Antibody recognition of a helix and sheet edge on a BLUF domain

A site where a helix lies beside the edge of a β-sheet poses a mixed chemical problem. A binder must cover nonpolar side chains while accommodating the charges and backbone groups among them, which are costly to strip of water. Here such a site belonged to the BLUF domain of photoactivated adenylate cyclase subunit alpha from Euglena gracilis, and the binder was an antibody Fv. All structures and binding effects described were computed, so however plausible, they remain unmeasured predictions.

Target sequence: LRRLMYLSASTEPEKCNAEYLADMAHVATLRNKQIGVSGFLLYSSPFFFQVIEGTDEDLDFLFAKISADPRHERCIVLANGPCTGRMYGEWHMK

Starting design: VH: QVQLVQSGAEVKKPGSSVKVSCKASGGTSRYYILHWVRQAPGQGLEWIGRIVVVYGTANYNQKFKGRATITADKSTSTAYMELSSLRSEDTAVYYCARTTARYLNLFDYWGQGTLVTVSS VL: QIQLTQSPSSLSASVGDRVTITCSASSSVFNIYWYQQKPGKAPKAWIYYTSNLLSGVPSRFSGSGSGTDYTLTISSLQPEDFATYYCQQIENKIATFGGGTKVEIK

Predicted starting complex, target first:
């Protein structure tokens, strides 16, 4: 089990209104729940801050997804390491 | 154990193209990013581009945009780098290397290298 | 694209010497990665996240820095440390390498 904390910048900050972010969060919540990833995502224009928790394979999957996503750039790792338990029961956006 | 195995050496004429392959094996996940890096004789490392293998999304060093094309076949875990309009200064060893979530942005495993010689 | 400038381009030092290699970025980056390359071989990952040693890297190696200025230090140079060292960054999905620093043992 690992925890990854990272920061990234939105490539389209002008589109990141409440409705847009709610739709993004809904899609991400469904995907993350299906693969068993927990954590949270915060947005403070133009930056995303995310904590994700899961297996190495789950995190590799999300890393590949984020790395291919044109809506994110300047991805910066703040922490990446093993963890003994989940701090978050489900993934959510604030 | 992760291994990146590249195709064999190539000798090419100016103006032609070369396509180098890199096959990944031994990993626990197919979710990785593959990078291409070259090194001309006696010179440093030069990044060409990368591909997110499962999605086929590629990004390139601006210097190679228009000449380099990076693709992947996720069913065979193989990535390809094609360089067109070859010139003698493209003579180099071409490496593939990968990144995953484990060390993010670190090229943790490298292929053995493929020598491409462009002779006039 | 962010350029990385390594200094010096080459150096000669004696066994036991303290060696410092610098890597300067054209704009601020959050982390630098270091690679060791011996002649005829592919580069090997050496230091990640600026200061973390890969498994098997001797403790005489260290990395530090922030913003635009980063260093790799060898506290007591050994014969097996003769190699070329490269710094690397990747921001905005675009990677660049420094020009390399060749370390030669007298």

Numbering is sequential along each chain. Binder residues are marked heavy or light, and unmarked residues belong to the target.

At the start, heavy Tyr31, heavy Ile33 and CDR-H2 lay along the target helix between Glu57 and Ala68. CDR-H3 reached from Phe63 on that helix to the neighbouring strands, where the light chain met Ile76 and Val77. A script chose the edits, and each step was made on the running best and compared with it.

The first step, heavy p.Ile33Leu, was predicted to be neutral and was not kept. Both isomers rested against Phe63 and Ser67, suggesting that moving the branch point mattered little, although heavy Tyr31 lost touch with Glu57.

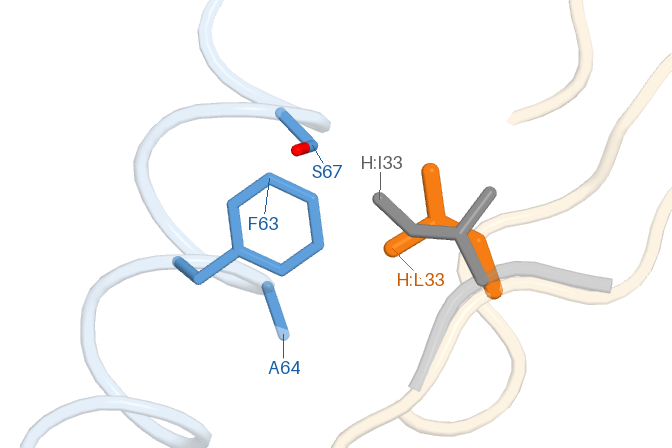
Heavy p.Ile33Leu beside Phe63, Ala64 and Ser67, with the old side chain gray, the new one orange and target residues blue. In every panel, a dashed line is a polar contact in that particular model; the description keeps to bonds found in a majority of the models.

Light p.Phe30Asn left predicted affinity about the same and was set aside. The CDR-L1 phenyl ring had covered Ile76, but the small amide could not be placed reliably, so the contacts did not explain this tolerance.

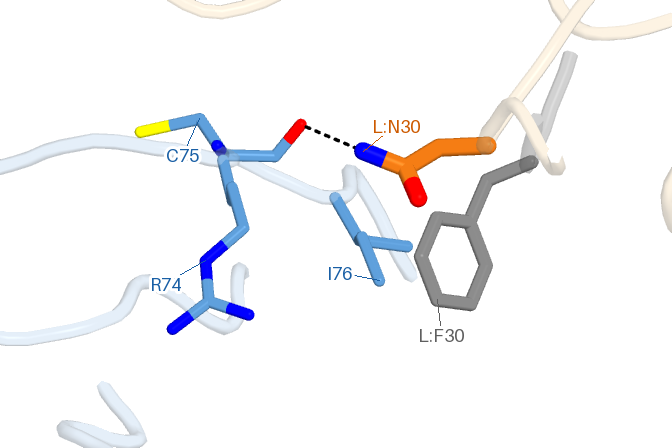
Light p.Phe30Asn near target Arg74, Cys75 and Ile76.

At the same position, light p.Phe30Tyr was also predicted to be neutral, and the running best stood. Tyrosine preserves the ring and adds a hydroxyl, but whether it still reached Ile76 was uncertain.

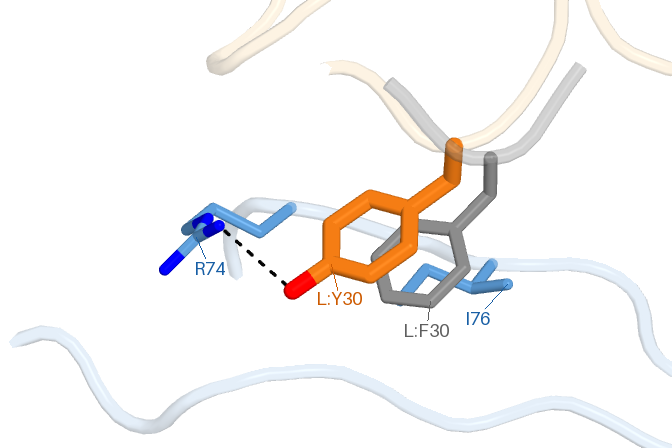
Light p.Phe30Tyr near target Arg74 and Ile76.

Heavy p.Ile33Leu + p.Tyr55Phe + p.Thr100Ser lowered predicted affinity. Heavy Tyr55 had lain across Ala64, Lys65 and Ala68, while heavy Thr100 grazed Asp60 and Phe63; the new contacts were unresolved. Since the leucine alone had been neutral, the lost tyrosine hydroxyl, the lost threonine methyl or the combination was the likelier cause.

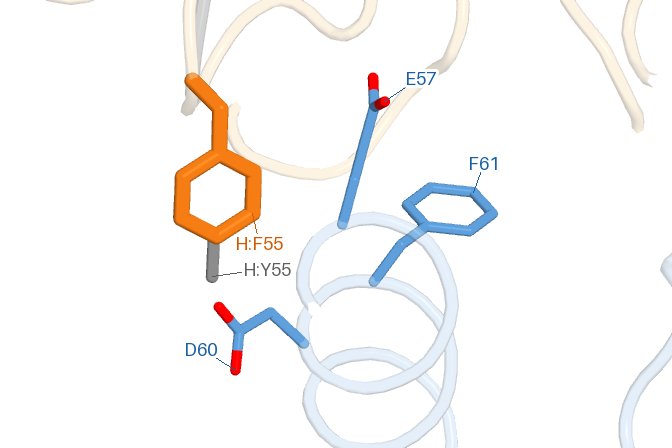
Heavy p.Tyr55Phe with target Glu57, Asp60 and Phe61, the old binder superimposed on the new pose.

Heavy p.Tyr31Met was predicted to be deleterious. The tyrosine had leaned on Glu57, Asp60 and Phe61, whereas methionine had no dependable placement. A flat ring with a polar tip may suit this partly acidic, partly aromatic patch better than a flexible thioether.

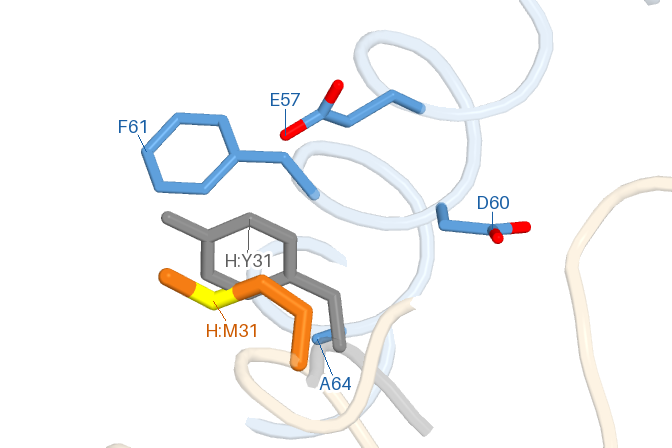
Heavy p.Tyr31Met with target Glu57, Asp60, Phe61 and Ala64.

With heavy p.Thr99Gln, predicted affinity was lower. The CDR-H3 threonine had only brushed Phe63, and the variant's geometry was uncertain. A longer, polar side chain may have been hard to accommodate beside that ring.

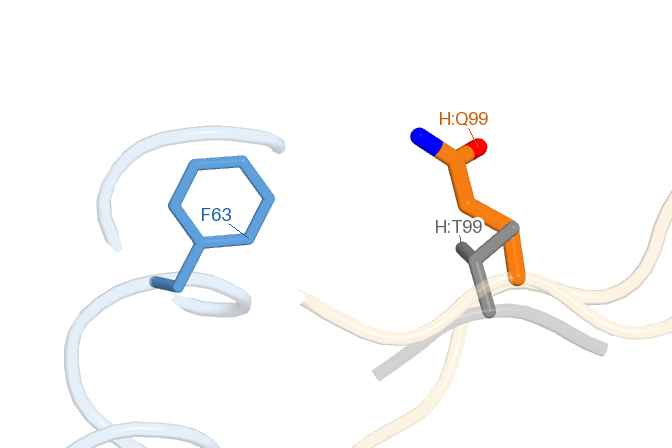
Heavy p.Thr99Gln beside target Phe63.

The next step, heavy p.Thr28Tyr + p.Tyr31Leu + p.Arg50Gln, was predicted to be deleterious and gave no trustworthy pose. Heavy Thr28 had made no lasting contact, but the other edits removed the ring against Phe61 and the arginine that hydrogen-bonded to the Ser67 backbone. Either loss could have mattered.

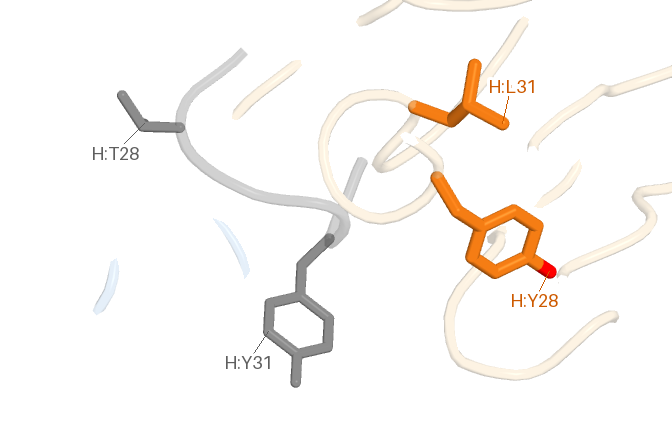
Heavy p.Thr28Tyr + p.Tyr31Leu, the old binder superimposed on the new pose, with no target residue near enough to draw.

Heavy p.Tyr31Val + heavy p.Ala101Lys + light p.Lys93Leu gave lower predicted affinity. Heavy Ala101 had nestled among Leu59, Asp60 and Phe63, its backbone hydrogen-bonding to Asp60 and Asn80, while light Lys93 had bonded to the backbone of Asp69 and His72. With all these sites altered and the new arrangement unclear, no single edit could be blamed.

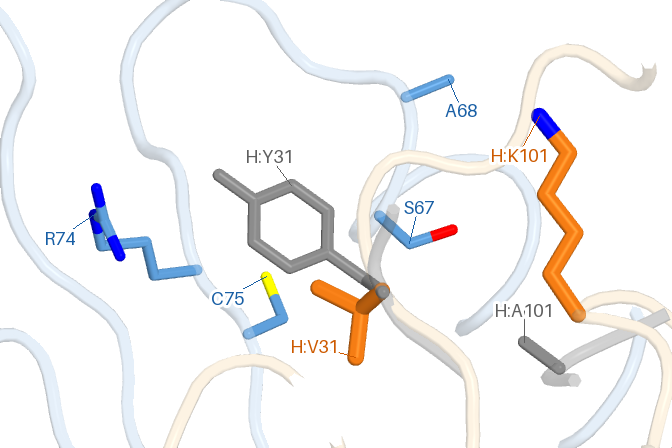
Heavy p.Tyr31Val + p.Ala101Lys with target Ser67, Ala68, Arg74 and Cys75, the old binder superimposed on the new pose.

Heavy p.Thr99Phe + heavy p.Ala101His + light p.Lys93Arg was predicted to be deleterious, so the starting design remained the running best. The light-chain charge was conserved, but rings replaced small residues near Phe63. Crowding was possible, though the model was too uncertain to show it.

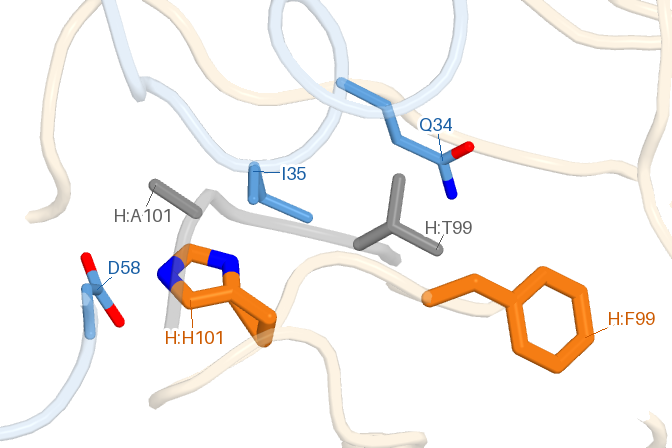
Heavy p.Thr99Phe + p.Ala101His with target Gln34, Ile35 and Asp58, the old binder superimposed on the new pose.

Heavy p.Ala58Thr + heavy p.Leu104Phe + light p.Phe30Tyr was predicted to be beneficial and became the running best. Heavy Phe104 kept the leucine's contacts with Leu4, Phe63 and Val77 and also reached Cys75. Heavy position 58 still made no steady contact, and light Tyr30, previously neutral alone, covered Ile76 as phenylalanine had. Fuller occupation of the nonpolar seam between helix and sheet was a plausible explanation, although that edit was not isolated.

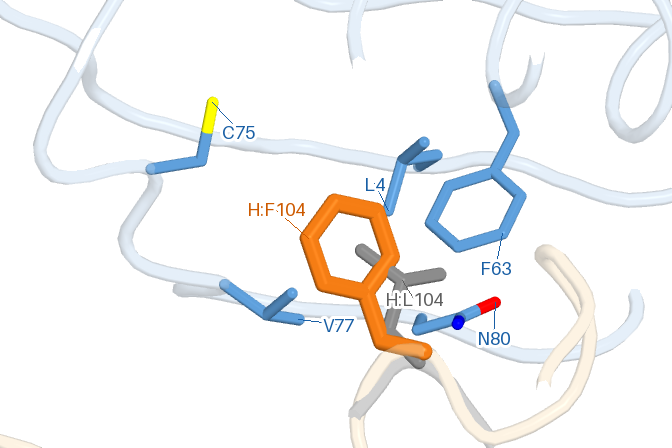
Heavy p.Leu104Phe among target Leu4, Phe63, Cys75, Val77 and Asn80.

After heavy p.Thr57Glu + p.Thr99Val + p.Ala101Tyr, predicted affinity was lower, and the edits were dropped. Heavy Glu57 and heavy Val99 still met Ala68 and Phe63, respectively. Heavy Tyr101 added hydrogen bonds to Arg2 and Asp56 but gave up the backbone bond to Asn80, which also lost light Tyr49. The losses around Asn80 may have outweighed the new contacts.

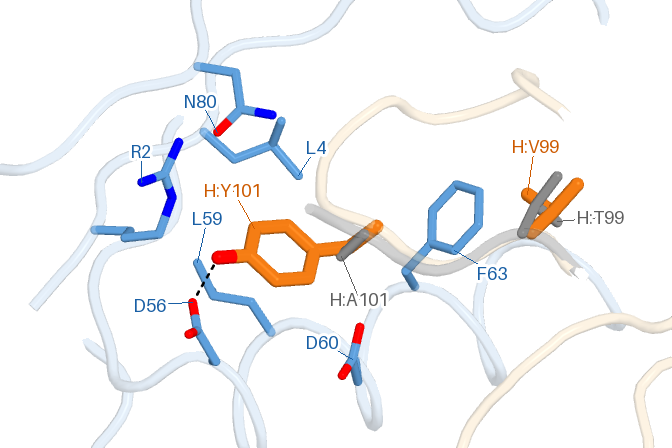
Heavy p.Thr99Val + p.Ala101Tyr with target Arg2, Asp56, Asp60, Phe63 and Asn80.

Heavy p.Thr57Phe + heavy p.Phe104Leu + light p.Asn31Val was predicted to be strongly deleterious and was discarded. It enlarged a residue touching Ala68, withdrew the ring from the seam and removed an amide near Val77. No reliable pose emerged to separate these effects.

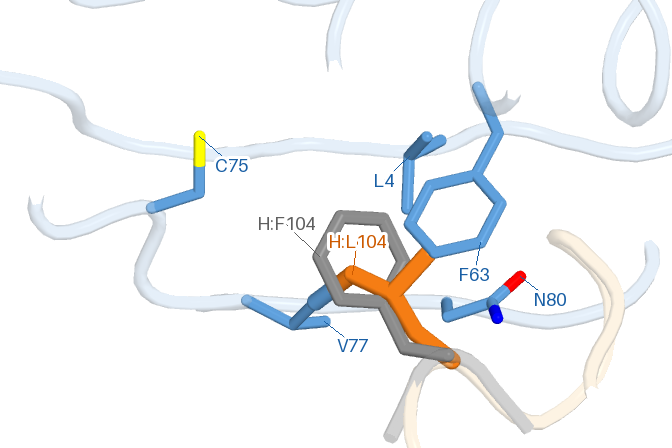
Heavy p.Phe104Leu among target Leu4, Phe63, Cys75, Val77 and Asn80.

Light p.Ile94Pro gave higher predicted affinity and was carried forward. Neither residue touched the target steadily, but proline restricts the backbone and may have acted by reshaping CDR-L3. Heavy Tyr55 gained a hydrogen bond to Lys65, light Asn31 bonded to the Val77 backbone, and light Tyr30 reached Leu78. In exchange, light Asn92 and light Lys93 lost their bonds to the backbone of Arg74 and Asp69, respectively.

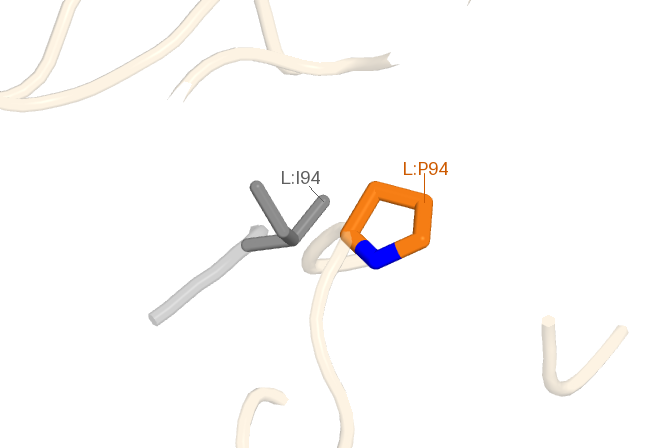
Light p.Ile94Pro, with no target residue near enough to draw.

Heavy p.Tyr55Glu was predicted to be neutral, and tyrosine stayed. Glutamate replaced the hydrogen bond to Lys65 with a salt bridge and still touched Ala68, but no longer covered Ala64. The charge pairing perhaps only repaid the lost ring contact.

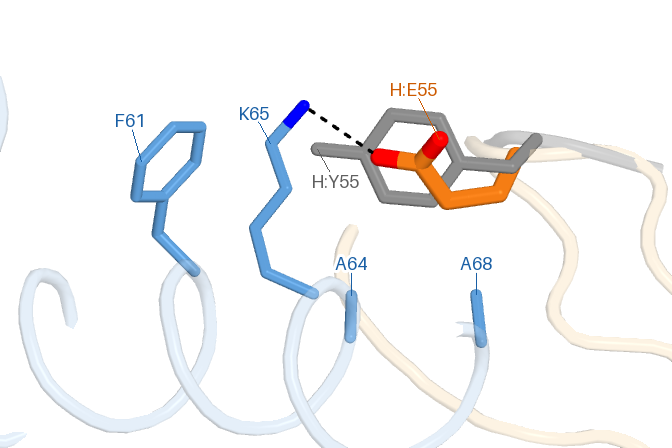
Heavy p.Tyr55Glu with target Phe61, Ala64, Lys65 and Ala68.

Light p.Asn92Asp was predicted to be slightly beneficial and entered the running best. Asparagine had merely rested against Arg74, whereas the similarly shaped aspartate formed a salt bridge with it. The gain may have been small because water competes for surface charges.

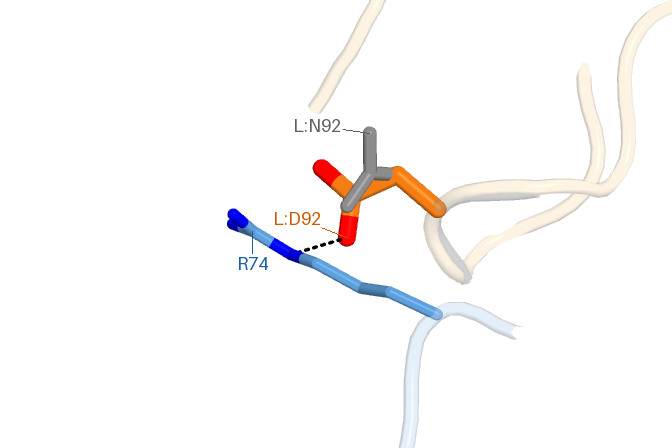
Light p.Asn92Asp beside target Arg74.

With heavy p.Ile33Val, predicted affinity was higher, and the edit was retained. Valine, one carbon smaller, stayed against Phe63 and withdrew from Ser67. As leucine had been neutral, reduced bulk may have eased the fit against the helix, though the contacts alone did not explain the gain.

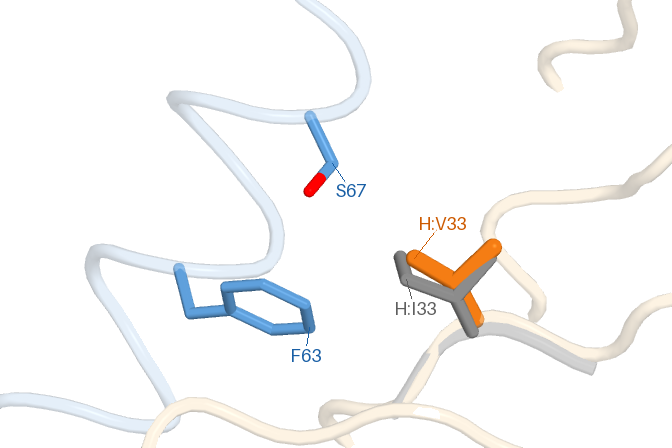
Heavy p.Ile33Val beside target Phe63 and Ser67.

Heavy p.Ala101Tyr, now made alone, was predicted to be neutral and was not adopted. The ring extended the alanine's contacts to Arg2 and Asp56, and the backbone bond to Asn80 survived. The backbone bond to Asp60 was lost, as was the bond from heavy Tyr55 to Lys65. In this setting a large residue could fit, so the earlier combined losses could not simply be assigned to bulk here.

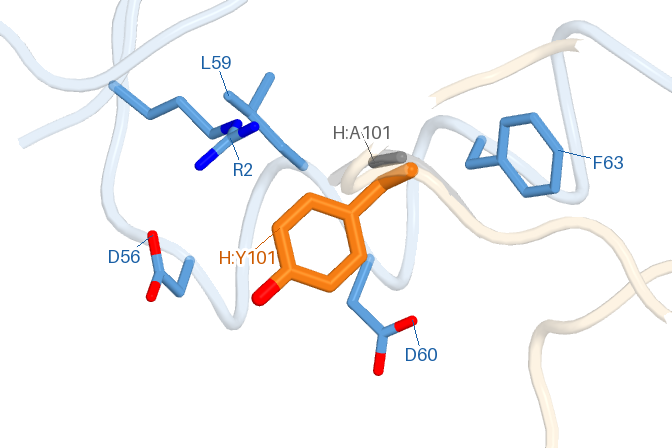
Heavy p.Ala101Tyr with target Arg2, Asp56, Leu59, Asp60 and Phe63.

Heavy p.Thr99Ser lowered predicted affinity and was rejected. Threonine by now sat against Phe63, which serine scarcely reached. The missing methyl group probably cost more than a new hydrogen bond from heavy Ser29 to Asp60 returned.

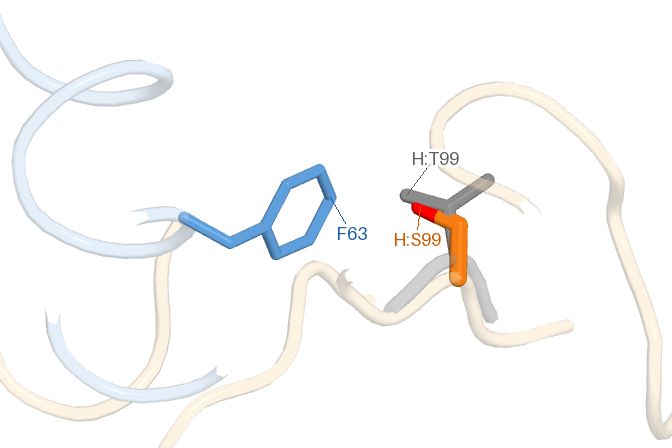
Heavy p.Thr99Ser beside target Phe63.

Heavy p.Arg102Leu was predicted to be strongly deleterious, leaving the running best unchanged. The arginine had sat near the like charge of Arg2, yet its backbone hydrogen-bonded to Arg2 and Asn80. Leucine removed the apparent repulsion but could not be positioned with confidence. The arginine side chain may have supported the loop shape that presented those bonds.

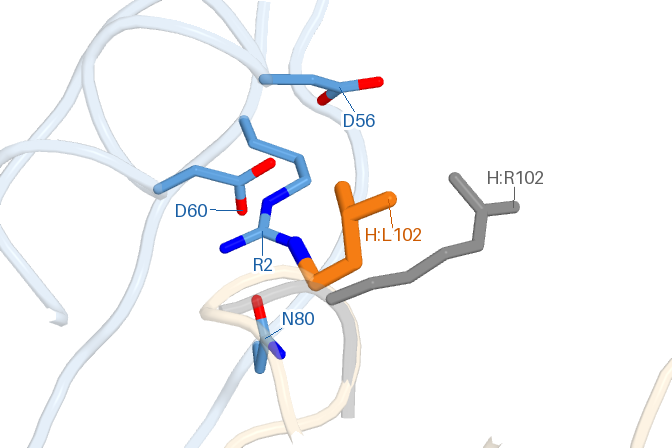
Heavy p.Arg102Leu with target Arg2, Asp56, Asp60 and Asn80.

The best design overall carried heavy p.Ile33Val + p.Ala58Thr + p.Leu104Phe and light p.Phe30Tyr + p.Asn92Asp + p.Ile94Pro. Its predicted affinity was far higher than that of the starting design, and its interface was modelled with confidence.

Final design: VH: QVQLVQSGAEVKKPGSSVKVSCKASGGTSRYYVLHWVRQAPGQGLEWIGRIVVVYGTTNYNQKFKGRATITADKSTSTAYMELSSLRSEDTAVYYCARTTARYFNLFDYWGQGTLVTVSS VL: QIQLTQSPSSLSASVGDRVTITCSASSSVYNIYWYQQKPGKAPKAWIYYTSNLLSGVPSRFSGSGSGTDYTLTISSLQPEDFATYYCQQIEDKPATFGGGTKVEIK

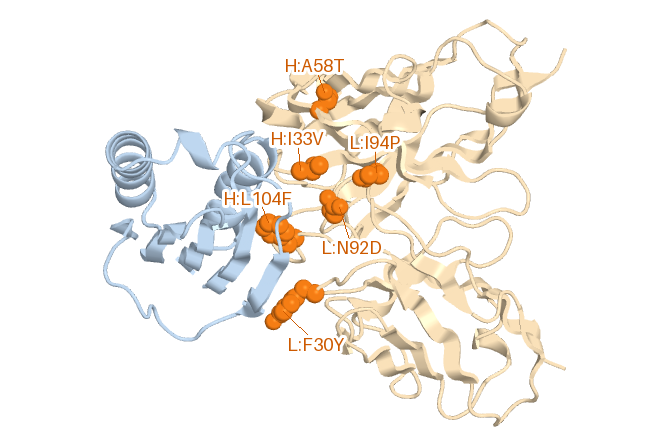
The final complex, with the target pale blue, the binder pale orange and side chains that differ from the start as orange spheres.

The predictions favoured a binder that surrounded Phe63 with closely sized side chains: valine at heavy 33, threonine at heavy 99 and, on the evidence of combined edits only, phenylalanine at heavy 104. Along the helix they favoured tyrosine at heavy 31 and accepted tyrosine or glutamate at heavy 55. Alanine sufficed at heavy 101 and arginine was preferred at heavy 102, both offering backbone hydrogen bonds to Asn80.

On the light chain, the favoured design met the sheet with light Tyr30, light Asn31 and light Tyr49. It gained from proline at light 94 and slightly from aspartate at light 92, although the final model showed the latter only touching Arg74. The changes to avoid were methionine at heavy 31, glutamine or serine at heavy 99, and leucine at heavy 102. Added contacts did not by themselves ensure higher predicted affinity, which seemed to depend as much on fit and loop shape.